# Nanobody design against a Rhizobiaceae DUF3562 protein

Target, a DUF3562 domain-containing protein from Rhizobiaceae (possibly one domain of it): MPLEIDMTSDSFDKMVRFLVDDQAVSNDDIRAAIDELDEDLLTARYRSAPVPFERFRLRKVLRAVALERGVGCQSSNSG

Starting nanobody (VHH, 124 residues): QVQLQESGGGLVQPGGSLRLSCAASGRPLSVFAMGWFRQAPGKGREFVASISGGGGSTDYTDSVKGRFTISRDNAKNTMYLQMNNLKPEDTATYYCARGLGYSRSSALVDYDHWGQGTQVTVSS

Predicted structure:
Amino acid sequence: MPLEIDMTSDSFDKMVRFLVDDQAVSNDDIRAAIDELDEDLLTARYRSAPVPFERFRLRKVLRAVALERGVGCQSSNSG
Amino acid sequence: QVQLQESGGGLVQPGGSLRLSCAASGRPLSVFAMGWFRQAPGKGREFVASISGGGGSTDYTDSVKGRFTISRDNAKNTMYLQMNNLKPEDTATYYCARGLGYSRSSALVDYDHWGQGTQVTVSS
């Protein structure tokens, strides 16, 4: 079942756990995706365009994943 | 700016196999859902298969179920469509697409980056 609009802690935590453990998703990919989503949100705000809920949800999940992996504190780390 | 490029299309006999690839440049794919769509001449773009970010969940249109397999290699920033037991009705231009989010979807509106397409022709 796809993730619901409701950001219940159970669904959110499951998605975070899944991504934290996914060895095929590198720390660089997580950082790059967060950067891209930040750019998209800024561009949408500048253009007064709607932002799909999936973009907000993914950004929140990725930020939590980055925190768990230590990505934000170790940007210079060879990962 | 993500750029998607399909490859692996061609002419194949009925019952044959092809493997399509969709490589991304500029931006990573691994956190985003991906999909394959196809368009036969004179028809709209139709859902074929989708895969979640990370690759843990897949979905297929009924007519390809059991014959096509979507997969991804996130380390190579590439998605694949293995097409077995090809039939003339599979003839179309195949497009890869990156989703708006992590969850897989069969809806065109949930994809915002598209490749240029690769032709698959199943004929004698």

The site is mostly helical. In CDR1, binder R27 forms a salt bridge with target E39 and rests against E36, while binder S30 hydrogen-bonds to target D29. Binder P28 lies on target D29 and A32, binder V31 on A33 and L62, and binder F32 on L58. In CDR3, binder R98 pairs with target E36 but sits near the like-charged target R55, which binder D112 engages. Binder L100 covers target P52, and binder Y102 meets a hydrophobic patch of target M15, F18 and L19.

All structures and binding outcomes here come from computation, and none is an experimental measurement. Residues are numbered sequentially along each chain, not by an antibody scheme. Replacements are always in the binder, and each mutant is compared with the parent, the best design so far.

## 1. G101F and D112W

This CDR3 double mutant is predicted to bind more weakly. Binder W112 leans on target P52 and R55 but cannot keep the aspartate's salt bridge to R55, and F101 only grazes target L58. The pose shifts, taking binder L100 off target P52 and binder Y102 off M15. The added bulk may displace useful contacts, though either replacement could be responsible. The starting design remains the parent.

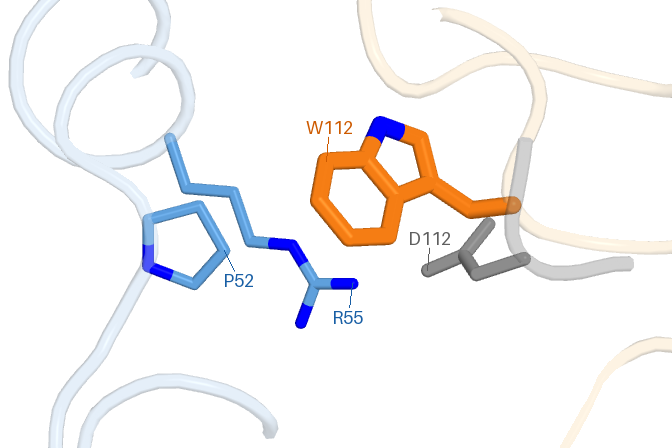
D112W beside target P52 and R55, with the old side chain gray, the new one orange and target residues blue. These views use one predicted model apiece and draw its polar contacts as dashes; the text goes by what most predictions agree on, which may be fewer bonds.

## 2. S103L

With S103L in CDR3, the nanobody is predicted to bind more tightly. The serine only brushes target E54 and R57, whereas leucine rests on target M15, a plausible hydrophobic match. Contacts also appear farther away: binder S30 meets target V25, binder F32 meets A33, and framework N74 hydrogen-bonds to the backbone of target A24. The gain may therefore reflect overall seating. This mutant becomes the parent.

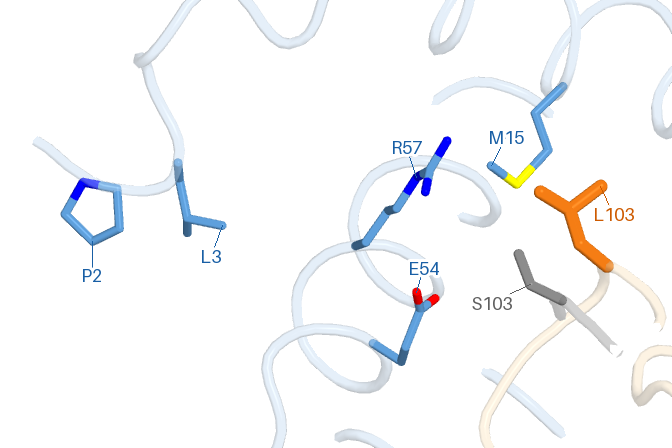
S103L with target M15, E54 and R57.

## 3. P28Q and Y102F

Together, P28Q in CDR1 and Y102F in CDR3 give a mutant predicted to bind much more weakly. Glutamine gives up the proline's packing on target D29 and A32, and binder V31 leaves target A33 and L58. F102 still covers target M15, F18 and L19, but lacks the hydroxyl that hydrogen-bonds to target D22 in the parent. The two effects cannot be separated, and neither replacement is kept.

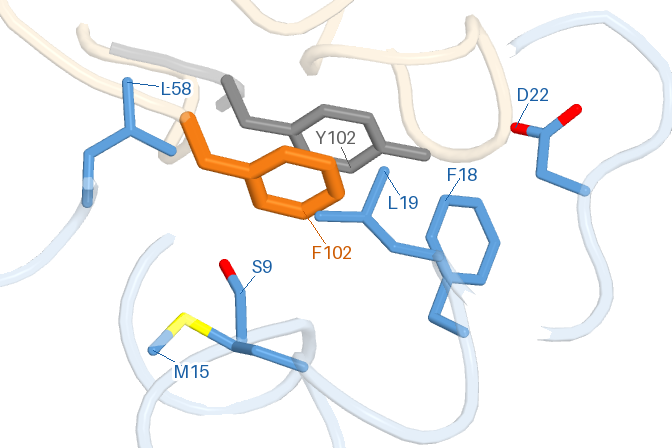
Y102F among target M15, F18, L19 and D22.

## 4. S30H and Y102L

The mutant carrying S30H and Y102L is expected to bind far more weakly. It finds no reliable placement, so its contacts cannot be described. In the parent, binder S30 hydrogen-bonds to target D29, and binder Y102 spans the hydrophobic patch and reaches target D22. Disturbing both loops may remove too much support. The parent stays.

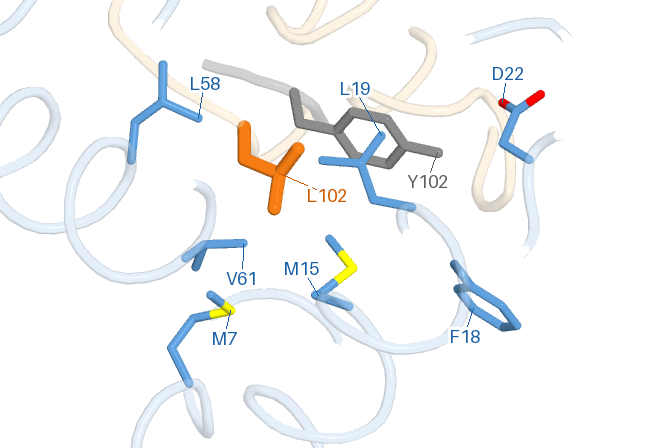
Y102L with target M15, F18, L19 and D22.

## 5. G55S

G55S, in CDR2, leaves predicted binding about unchanged. The glycine has no lasting contact, while serine hydrogen-bonds to target D22 through both backbone and side chain. However, binder Y102 loses its own bond to D22, binder S30 leaves target V25, and binder V31 leaves L58. Gains and losses appear to cancel, and the mutant is not adopted.

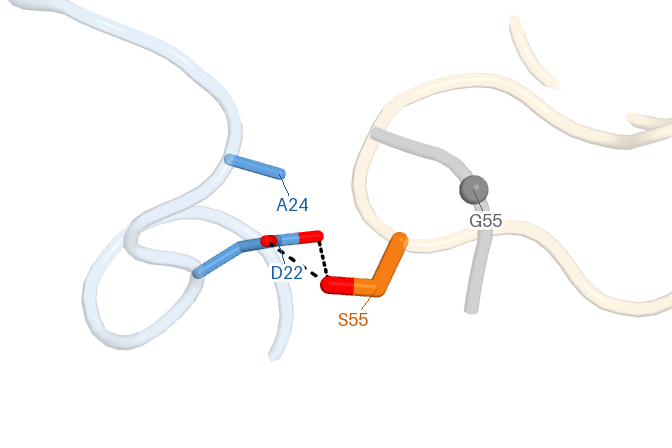
G55S next to target D22 and A24.

## 6. G55S, S57P and D112N

Combining G55S and S57P in CDR2 with D112N in CDR3 gives a mutant predicted to bind more tightly. Binder S55 again bonds to target D22. Binder P57 makes no stable contact, though proline may stiffen the loop. N112 gives up the salt bridge to target R55, and the backbone of binder L100 now hydrogen-bonds to that arginine. Since G55S alone is neutral, the gain probably needs at least one of its companions. All three are carried forward.

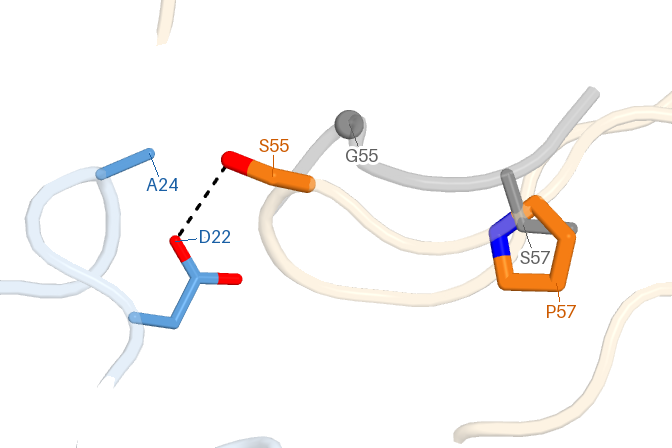
G55S and S57P, with target D22 and A24.

## 7. G54R

Placing arginine at CDR2 position 54 yields a mutant predicted to bind more weakly. The glycine lies just within reach of target D22 and V25. Arginine settles on target F18 without pairing with D22, while the bonds from binder S55 to target D22 and from binder N74 to A24 disappear. A long side chain seems to spoil the loop's close approach. The glycine is retained.

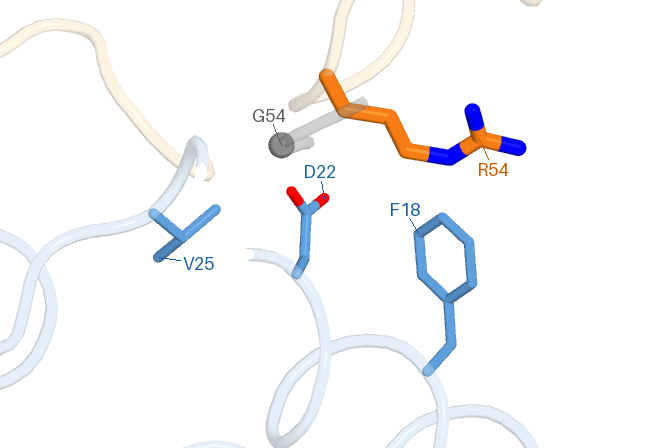
G54R near target F18, D22 and V25.

## 8. G56R

G56R, also in CDR2, is predicted to bind much more weakly. Binder G56 skims target F18, but the arginine finds no lasting partner, and binder S55 loses its hydrogen bonds to target D22. Glycine permits backbone angles that other residues resist, which this turn may need. The parent is unchanged.

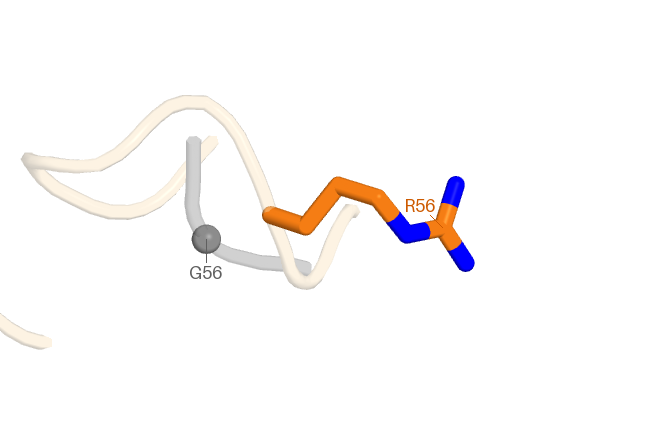
G56R, with the old binder laid onto the new pose and no target residue close enough to draw.

## 9. L29I and L103S

Tighter binding is predicted when L29I in CDR1 accompanies L103S, a return to the original CDR3 residue. Binder residue 29 has no persistent target contact before or after, and S103 surrenders the leucine's packing on target M15. The one new contact is binder V31 against target V25. Isoleucine may subtly reshape CDR1, but the contacts do not clearly explain the gain. This mutant is the new parent.

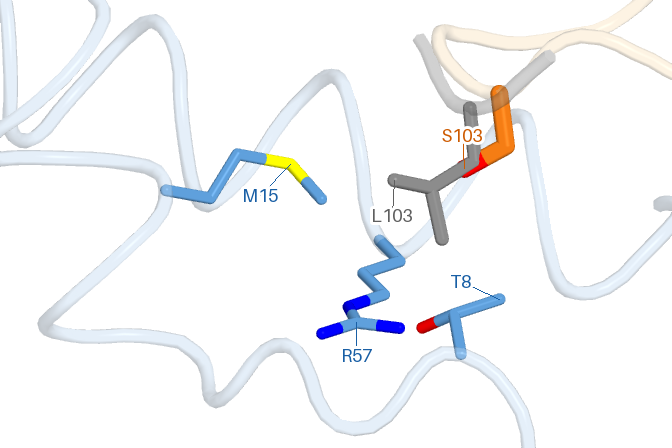
L103S with target T8, M15 and R57.

## 10. R98K, L100F and Y102R

This CDR3 triple mutant is predicted to bind far more weakly. K98 preserves the salt bridge to target E36. F100 still lies against target R55, but loses the leucine's backbone bond to it and its packing on P52. R102 puts a charge among target M15, L19 and L58, a likely cost on such a nonpolar surface. No single replacement can be blamed, and all are discarded.

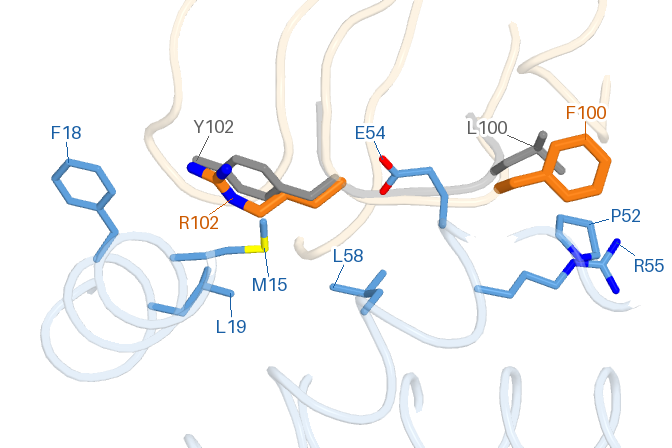
Y102R and L100F with target M15, L19, P52, R55 and L58.

## 11. R98Y, L100D and Y102S

Binding is predicted to be much weaker with R98Y, L100D and Y102S. No dependable pose emerges. The replacements remove the charge that pairs with target E36, the leucine covering target P52 and the ring on target M15 and L19, plausibly leaving CDR3 little to hold with. The parent stands.

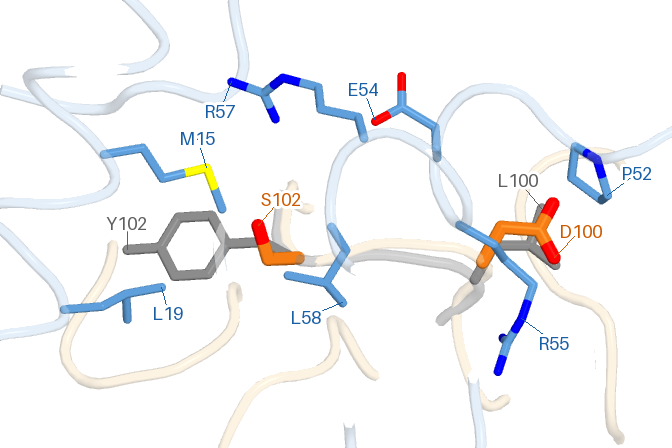
L100D and Y102S with target M15, L19, P52 and R55.

## 12. G56F

With phenylalanine at CDR2 position 56, the nanobody is predicted to bind far more weakly. The ring does pack against target F18, which glycine hardly reaches, but binder S55 again loses its bonds to target D22. Arginine causes the same loss, suggesting that the problem is size or backbone geometry more than charge. Binder G56 stays.

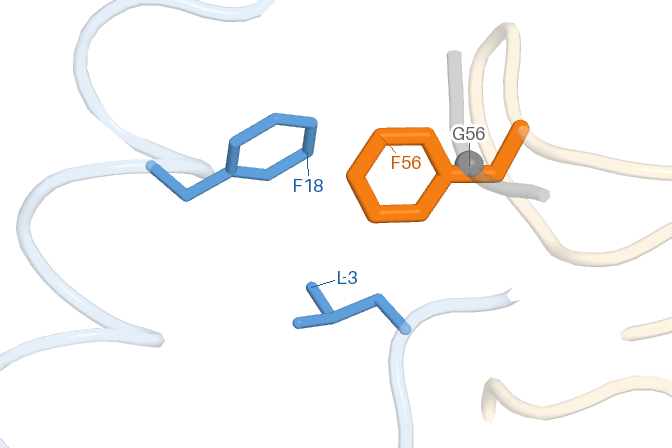
G56F beside target L3 and F18.

## 13. R27N and S30R

The CDR1 pair R27N and S30R is expected to bind much more weakly. N27 hydrogen-bonds to target E36 but forfeits the salt bridge to E39. R30 trades the serine's hydrogen bond to target D29 for a salt bridge, while binder P28 leaves D29 and binder V31 leaves target V25. The new charge pair apparently cannot offset these losses, and the mutant is dropped.

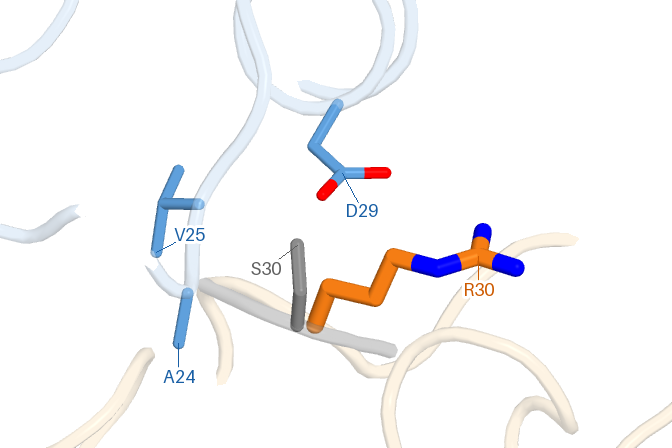
S30R with target A24, V25 and D29.

## 14. R27Y, S55D and L100R

With one replacement in each CDR, this mutant is predicted to bind far more weakly. Its position on the target is uncertain. Judging from the parent, Y27 removes the charge facing target E39, binder D55 puts an acid beside target D22, and binder R100 puts a base beside target R55. Any of these could hurt, and none is kept.

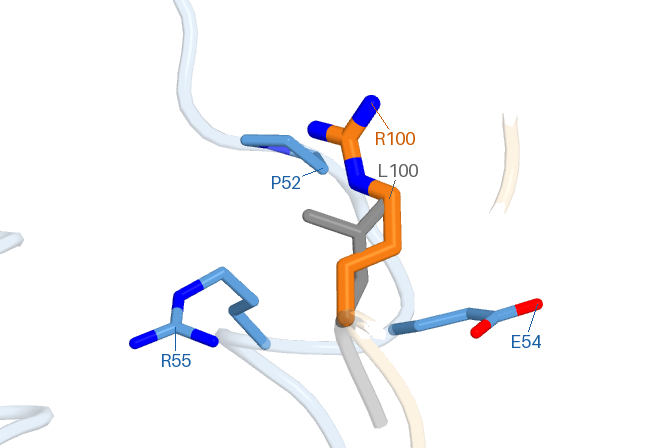
L100R near target P52, E54 and R55, with the mutant laid onto the earlier design's pose.

## 15. S55K, R98I and G101A

Much weaker binding is predicted for S55K in CDR2 with R98I and G101A in CDR3. Binder K55 touches target D22 without the serine's hydrogen bonds. I98 loses the salt bridge to target E36, while A101, like glycine, scarcely meets target E54 and L58. Binder L100 moves from target P52 to L37 and D40, and binder R27 parts from target E39. The lost polar anchors probably contribute. The parent remains.

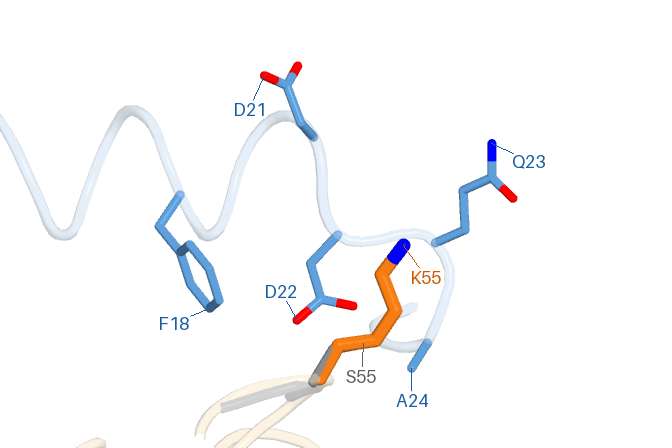
S55K with target F18, D22 and A24.

## 16. S55K and G99Y

Paired with G99Y in CDR3, S55K gives a mutant predicted to bind more weakly. Binder K55 keeps the backbone bond to target D22 and lies along D22 and A24, but forms no salt bridge to replace the serine's side-chain bond. Y99 only grazes target E54, as glycine does target R55, and binder L100 slips off target P52. Neither replacement is tested alone, and neither is adopted.

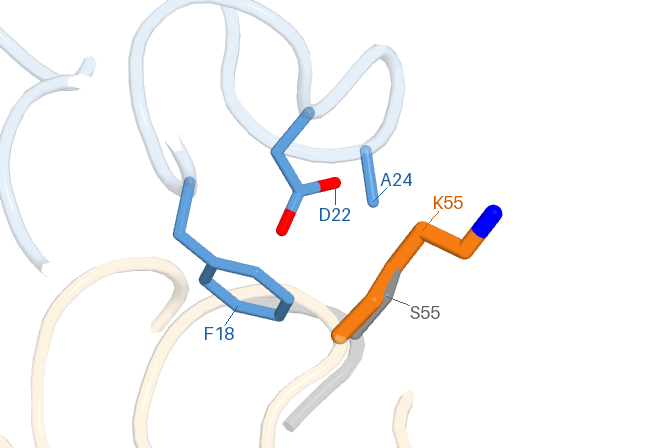
S55K against target F18, D22 and A24.

## 17. S106T

The CDR3 mutant S106T is predicted to bind about as tightly as the parent. Neither serine nor threonine makes sustained contact with the target, so the extra methyl group presumably has little to act on. The serine stays.

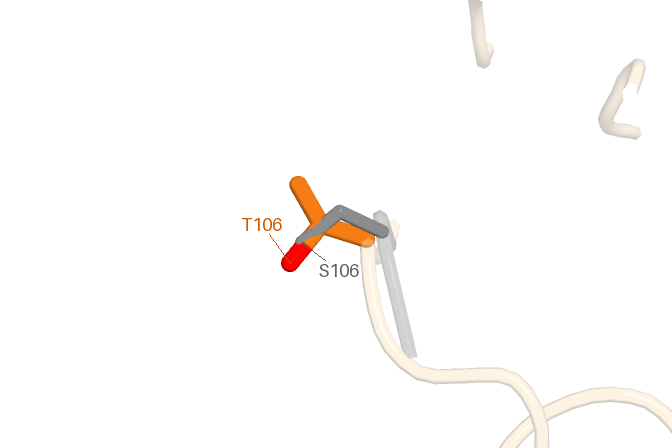
S106T, with no target residue near enough to draw.

## 18. S103F

Predicted binding hardly changes with S103F. The CDR3 serine has no stable contact, while phenylalanine rests on target M15 and R57. Alongside the results for S103L and its reversal, this suggests that covering M15 from here is optional and its value depends on context. The parent is retained.

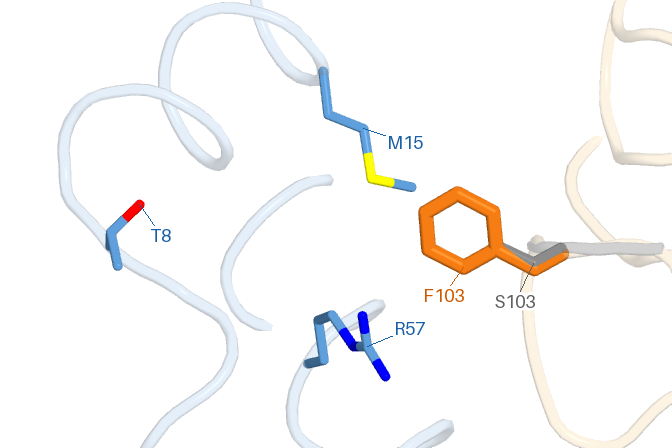
S103F with target T8, M15 and R57.

## The best design

Mutant 9 is the best overall: QVQLQESGGGLVQPGGSLRLSCAASGRPISVFAMGWFRQAPGKGREFVASISGGSGPTDYTDSVKGRFTISRDNAKNTMYLQMNNLKPEDTATYYCARGLGYSRSSALVDYNHWGQGTQVTVSS

It differs from the start by L29I, G55S, S57P and D112N. It is predicted to bind much more tightly, and its interface is modelled with confidence.

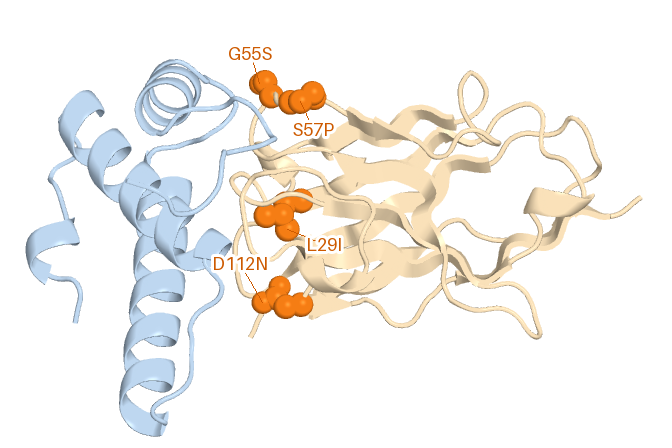
The whole final complex, with the target pale blue, the binder pale orange and side chains that differ from the start as orange spheres.

## What this target wants

The predictions favor positive charges at binder positions 27 and 98, where arginines face target E39 and E36. They also favor compact residues in CDR1: binder P28 on target D29 and A32, a hydrogen-bonding S30 at D29, and V31 on V25 and L62, with binder F32 covering target A33 and L58. In CDR3, they favor leucine at 100 against target P52 and R55, and tyrosine at 102 on target M15 and L19. These preferences are inferred largely from mutants with several replacements.

In CDR2, the favored arrangement is serine at 55, hydrogen-bonded to target D22 and flanked by glycines, with framework N74 bonding to the backbone of target A24. Binder I29, P57 and N112 belong to favored combinations despite making little or no contact, and positions 103 and 106 tolerate the changes tried.

The predictions argue most directly against large side chains at binder positions 54 and 56. Charges at binder 55, 100 or 102, and bulk at 30, 99 or 101, appear only in combinations predicted to bind more weakly. Above all, avoid adding a contact at the cost of the existing anchors on target D22, E36 and E39.